Designing a nanobody against ClpS

The target is ClpS, the adapter protein of the ATP-dependent Clp protease, from Acinetobacter baylyi. The site combines an exposed strand with neighboring helices and loops.

Target sequence: MGDSQSDEPEGDIAVQTAPPELKRPPLYAVVLLNDDYTPMDFVIEILQQYFALNLDQATQVMLTVHYEGKGVAGVYPRDIAETKANQVNNYARSQGHPLLCQIEPKD

Starting nanobody, 124 residues: EVQLVESGGGVVQPGGSLRLSCAASGFTTEKHEIYWYRQAAGIERELIASINVEGYIDYVDSVKGRFTISRDNSENTMYLQMNSLRAEDTGLYYCTAADFREEGGVRVFAKEYWGQGTLVTVSS

Folding the sequences together gives this model.
């Protein structure tokens, strides 16, 4: 239903209405990687601020990172995922933490 | 019937200010993550600012300290206040509202509504 740019129907350019088959943008998981130095409460802070998780959700992801070595913080189109990962990494470094945030294609 | 309409673009001198508006109709944006993008001629569109449903705000470094994102839920309208404008800020500015679903304890992008854009030109 996101067809605000392809106005129905007669608008100026409704002339070339796209096929009804809409493609979703490719999605990427934004992941946090475990390390031995970043405090757990900092990881929770990151998850709440950058990924809009509540405390219970953020705690569960933090535990997954801690015990399983990495955890998914959220899933986004590439440009949003890249921006969030860069901002998390920049913030972590500014606070003296080695936390690493990366993106992975989502199947 | 879902619509986002940007306005407030125009021509300003370097150092000037503009306030962009993004009015939503057909849905309420209170539960959406809001993004502002810009696109200069010949360049890929750049995400520059966001505000999530919890009110956390992020800016890319190039606009931090100069731009301020906000929303007015009573008017279902989002804003981008742009101060200390530079020539490199020239471009077409879009607002978007992104919807998410919950999967596996995290938020997963579902869809994004786009406006048509409003042009900002910074020139002497």

All structures here are predictions, and every change in binding comes from a computational model's assessment of them, with nothing measured. Numbering runs sequentially along each chain rather than by an antibody scheme, and residues belong to the binder unless labeled as the target's. Each candidate is made from, and compared with, the best design so far, called the parent.

1. E33→V/N52→H/Y56→T/F100→V. In the parent, E33 forms a salt bridge with target K84, and N52 hydrogen-bonds to the backbone of target Q49. Y56 rests against target Q48 and Q49, and F100 against target Y76. This candidate's affinity is estimated to be far lower than the parent's. It cannot be placed reliably on the target, so its contacts are uncertain. Removing two polar links while shrinking two aromatic side chains may cost too much at once.

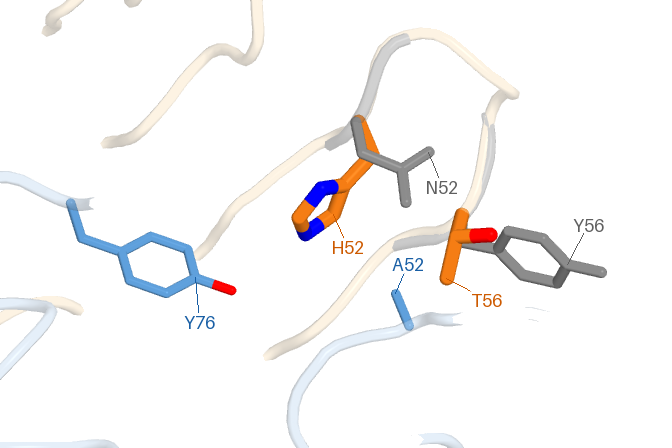
N52→H and Y56→T near target A52 and Y76, with the old binder laid onto the new pose, old side chains gray, new ones orange and target residues blue. These views use one predicted model apiece and draw its polar contacts as dashes; a bond that most other predictions lack is treated as absent in the text.

2. R101→N/K111→Q/Y113→H. In CDR3, R101 sits near the likewise positive target R24, K111 grazes target M1 and G2, and Y113 has no lasting contact. Predicted affinity shows no real departure from the parent, which stays. N101 and H113 have no steady partners, and Q111 brushes target K23. Relieving the apparent charge repulsion brings no evident gain in this combination.

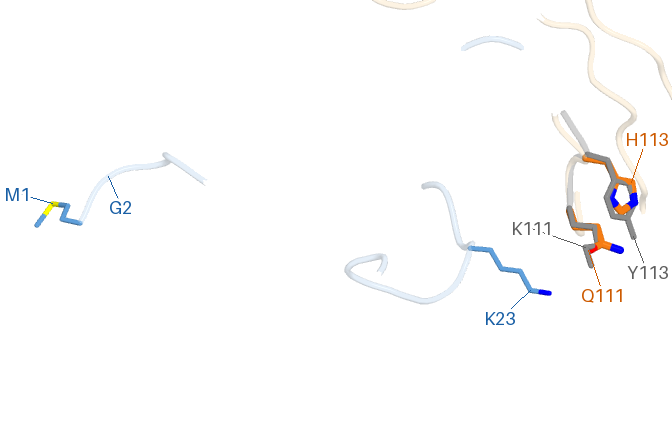
K111→Q and Y113→H with target M1, G2 and K23.

3. F100→L/R107→Y/F109→A. F100 touches target Y76, R107 target A52, and F109 target P25, L27 and P77. The backbones of 107 and 109 also hydrogen-bond to that of target V75. The expectation is that these substitutions greatly weaken binding. The backbone bonds survive, L100 keeps its partner and Y107 adds target L53, but A109 loses target P25 and L27, and the binder shifts. That movement may be the cost, though no single substitution can be blamed.

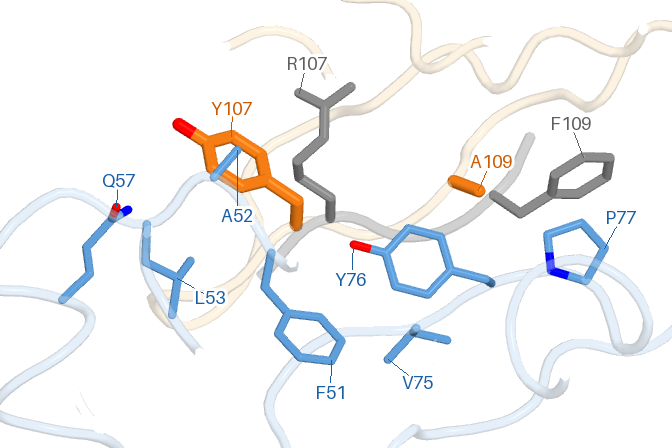
R107→Y and F109→A with target A52, L53, V75, Y76 and P77.

4. E54→V/Y56→F/G105→P. E54 has no stable contact, Y56 lies against target Q48 and Q49, and G105 skims target L53 and Q57. For this binder, modelled association is favored over the parent, and it becomes the new parent. V54 meets target A52, F56 covers target Q49 and Y50, and P105 nestles against target Q57, Q60 and V61. Added nonpolar contact probably helps, and proline may also stiffen CDR3, but their contributions cannot be separated.

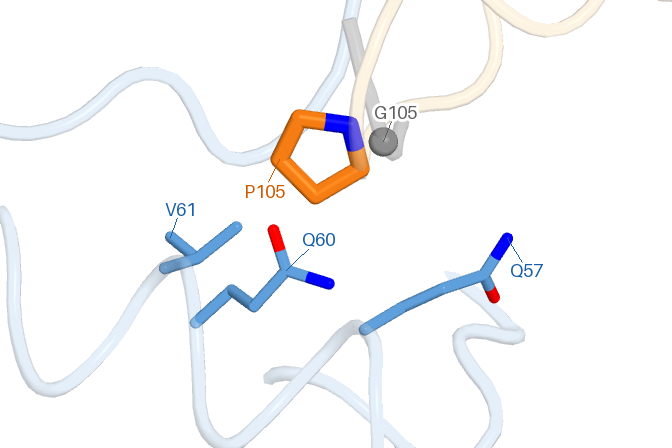
G105→P with target Q57, Q60 and V61.

5. N52→T/D58→Y/F109→L. N52 bonds to the backbone of target Q49, D58 touches target Q87, and F109 lies against target P25, L27 and P77. The set is predicted to be affinity-reducing and is dropped. T52 loses the hydrogen bond, Y58 adds target T83, L109 gives up target P25, and the pose moves. Threonine may be too short to replace asparagine's amide, which is one possible contribution.

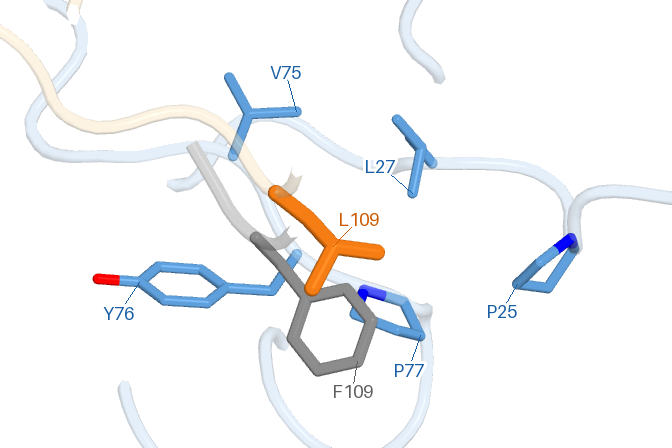
F109→L with target P25, L27, V75, Y76 and P77.

6. V53→T/D58→L/R107→Y. V53 grazes target A52, D58 contacts target Q87, and R107 lies along target A52 and L53. Affinity is estimated to be slightly higher than the parent's, and all three substitutions carry forward. T53 changes little, L58 adds target Y50, and Y107 rests on target L53 and Q57, hydrogen-bonding to the latter. Elsewhere, E103 gains a salt bridge with target K106. Leucine plausibly suits an aromatic neighbor better than aspartate does, although the gain belongs to the whole set.

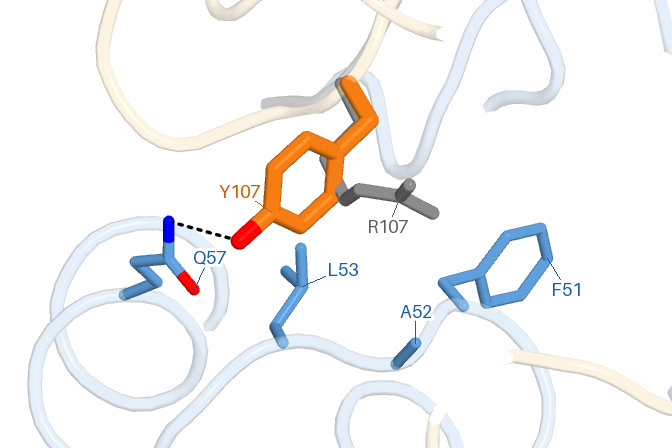
R107→Y with target F51, A52, L53 and Q57.

7. Y35→D/V54→L/L58→E. Y35, in CDR1, covers target I80, while V54 touches target A52 and L58 meets target Y50 and Q87. Computed affinity shows a steep decline from the parent. L54 adds target Q48 and E58 hydrogen-bonds to target Q49 and Y50, but D35 holds no contact, and framework L47 leaves target I80 and T83. New polar bonds apparently cannot repay the loss of this hydrophobic cover.

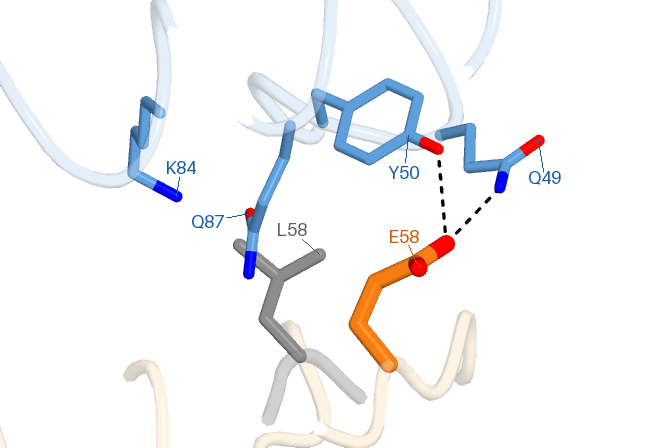
L58→E with target Q49, Y50, K84 and Q87.

8. N52→F/P105→I/V106→F/Y107→Q. N52 bonds to target Q49, P105 sits against the helix carrying target Q60, V106 touches target V72 and A73, and Y107 engages target L53 and Q57. The prediction is that this combination weakens binding severely. F52 trades its hydrogen bond for contact with target Y50, T83 and K84. I105 loses target Q57, F106 spreads along the strand, and Q107 keeps only its backbone bond. The binder shifts and L47 again leaves target I80 and T83, perhaps because the added bulk does not fit the old pose.

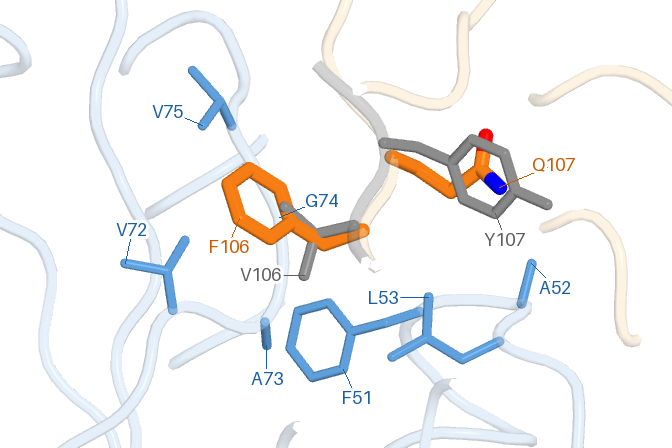
Y107→Q and V106→F with target L53 and V72 through V75.

9. I34→M/A98→L/F109→A/E112→Q. Only F109 has steady contacts, touching target L27 and P77 and pairing with the backbone of target V75. Modelled association is slightly favored over the parent, so this candidate replaces it. A109 keeps just the backbone bond, M34 has no partner, and L98 and Q112 brush target P77 and I80. Framework Y37 gains a hydrogen bond to target D79, which may help offset the missing ring. Candidate 3 also carries F109→A, so its effect has to be read alongside the accompanying substitutions.

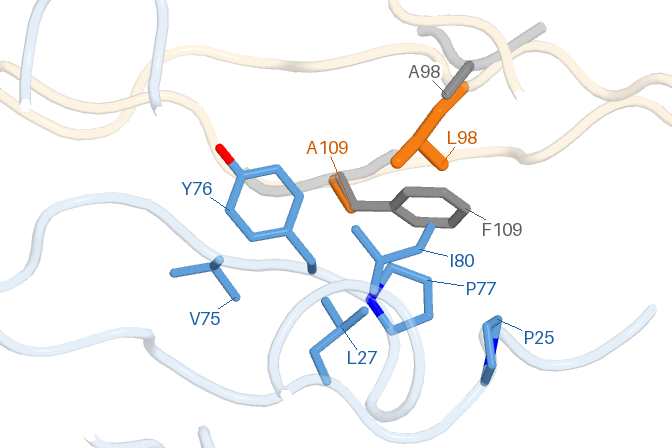
F109→A and A98→L with target L27, V75, Y76, P77 and I80.

10. L58→A/D99→E/F100→L/Y107→P. L58 contacts target Y50, K84 and Q87, D99 has no steady partner, F100 meets target Y76, and Y107 engages target L53 and Q57. The set is computed to be roughly affinity-neutral, and the parent stays. A58 only grazes target Q87, E99 remains free, and L100 keeps target Y76. P107 touches target L53 and G74 and retains a backbone bond to target V75. Gains elsewhere, including L98 against target Y76, may balance the losses.

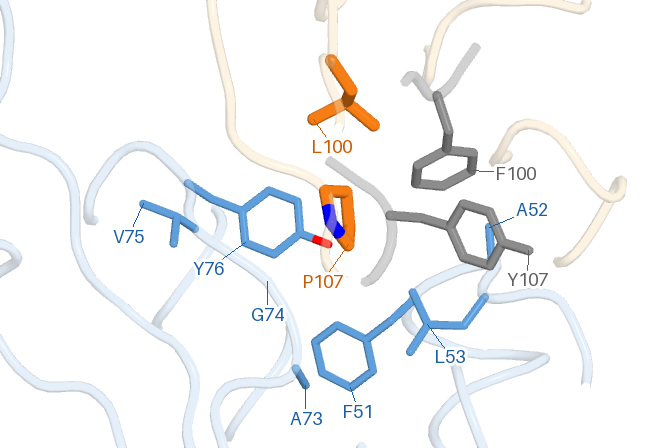
Y107→P and F100→L with target L53, G74, V75 and Y76.

11. F56→S/R101→D/Y107→F. F56 covers target Q49 and Y50, R101 lies near target R24, and Y107 hydrogen-bonds to target Q57. Affinity is estimated to be close to that of the parent, which is retained. S56 hydrogen-bonds to target Q49, possibly compensating for the lost ring, while D101 finds no partner. F107 keeps target L53 but loses target Q57, suggesting that the tyrosine hydroxyl is dispensable.

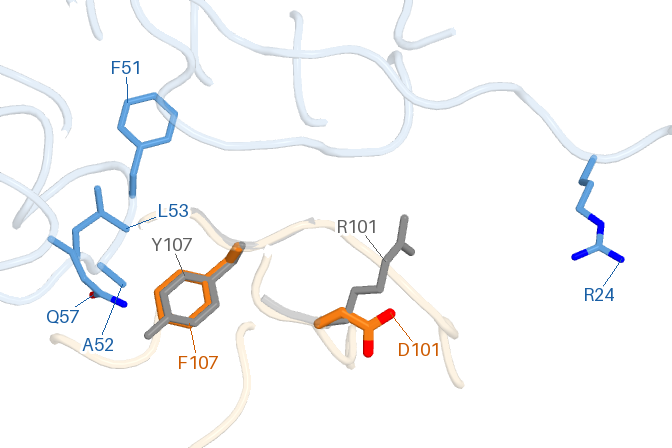
Y107→F and R101→D with target R24, L53 and Q57.

12. Y59→Q/L98→N/E103→Q. The backbone of Y59 bonds to target Q87, L98 skims target Y76, P77 and I80, and E103 pairs with target K106. Predicted affinity shows no clear departure, leaving the parent in place. Q59 preserves the backbone bond, N98 stays peripheral, and Q103 merely brushes target K106. The salt bridge seems to contribute little, as is common for charges exposed to water.

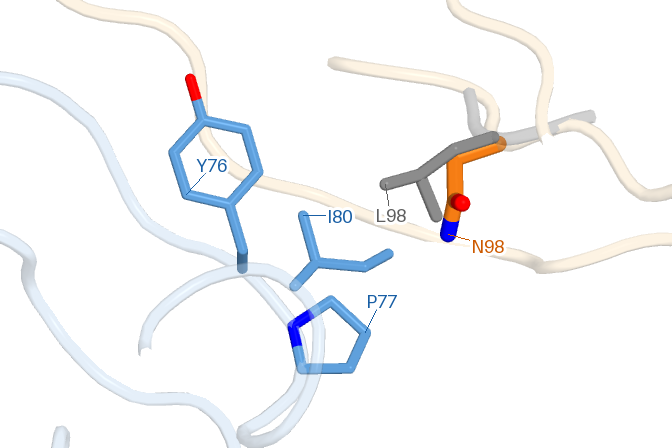
L98→N with target Y76, P77 and I80.

13. K31→D/F100→L/Y107→F. K31 has no lasting contact, F100 rests on target Y76, and Y107 meets target L53 and Q57. The expectation is that binding is essentially unchanged, and the parent remains. D31 is also unengaged, L100 holds target Y76, and F107 loses its hydrogen bond to target Q57 while E102 gains one. Leucine appears to supply enough nonpolar surface at position 100.

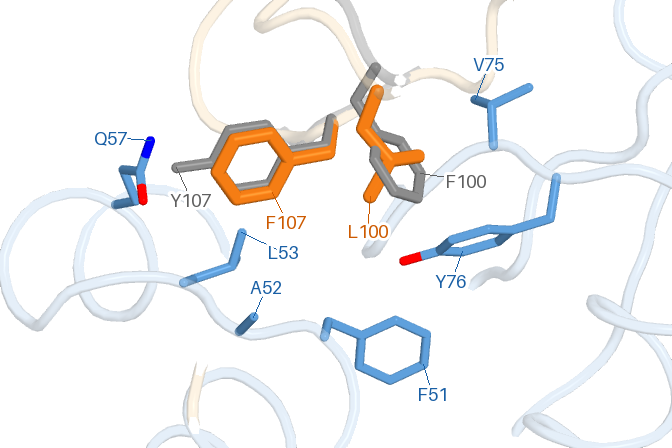
Y107→F and F100→L with target L53, Q57, V75 and Y76.

14. T29→S/R101→V/E102→A/Y107→F. T29 has no steady partner, R101 neighbors target R24, and E102 grazes target Q57, to which Y107 bonds. Modelled association is on par with the parent, which is kept. S29, V101 and A102 make no stable contacts, and F107 retains target L53 and its backbone pairing. The charges at 101 and 102 probably matter little.

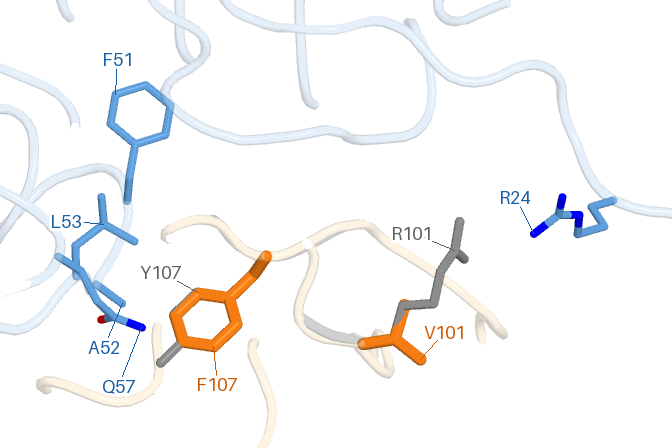
Y107→F and R101→V with target R24, L53 and Q57.

15. Y59→S/V106→F/V108→L. Y59 bonds through its backbone to target Q87, V106 touches target V72 and A73, and V108 meets target V75. The set is predicted to be about affinity-neutral and is not adopted. S59 keeps the bond, F106 adds target G74 and V75, and L108 reaches target L27. Meanwhile E103 loses target K106 and P105 loses target Q57, which may cancel the benefit of broader contact.

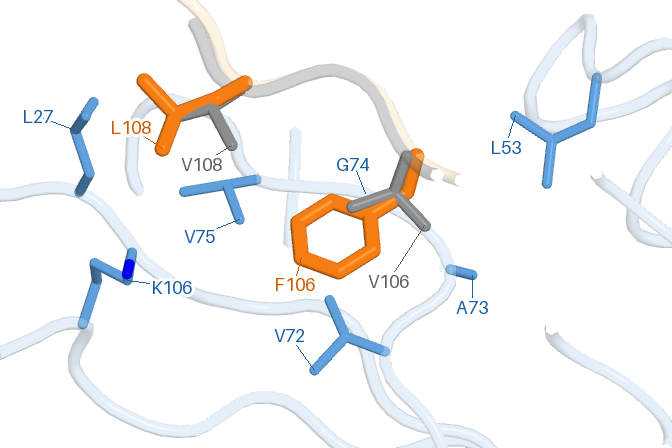
V106→F and V108→L with target L27, V72 through V75, and K106.

The best design overall is candidate 9, which accumulates the substitutions of candidates 4, 6 and 9. It is predicted to bind far better than the starting nanobody, and its interface is modelled with confidence.

Final sequence: EVQLVESGGGVVQPGGSLRLSCAASGFTTEKHEMYWYRQAAGIERELIASINTVGFILYVDSVKGRFTISRDNSENTMYLQMNSLRAEDTGLYYCTALDFREEGPVYVAAKQYWGQGTLVTVSS

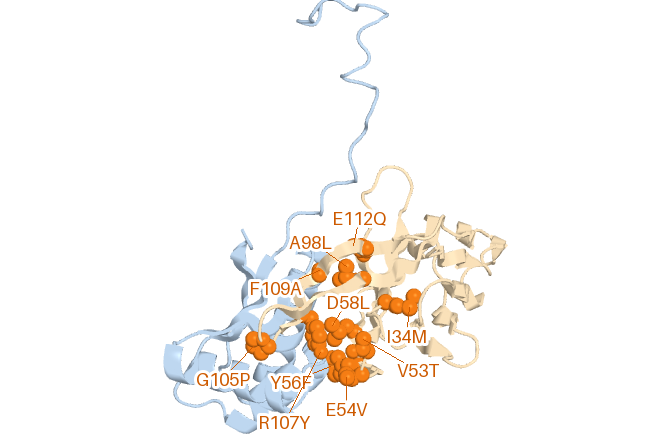
The final complex, with the target pale blue, the binder pale orange and side chains that differ from the start as orange spheres.

The predictions favor a CDR3 whose backbone pairs with target V75 at positions 107 and 109, surrounded by nonpolar contacts: proline at 105 against the helix, valine or something larger at 106 and 108, and phenylalanine or leucine at 100. Tyrosine, phenylalanine or proline at 107 can cover target L53, and alanine suffices at 109 in the final setting.

Outside CDR3, they favor Y35 and L47 over target I80, E33 paired with target K84, Y37 bonded to target D79, and N52 bonded to the backbone of target Q49. Nonpolar residues at 54, 56 and 58 accompany predicted gains, although S56 and A58 are tolerated.

Every candidate that replaces E33, Y35 or N52, or shifts the pose, is predicted to bind less well, though always with several substitutions at once. The predictions therefore favor leaving those residues alone and avoiding charge at 35 or bulk at 52, and they offer little reward for adjusting charges at 101 through 103.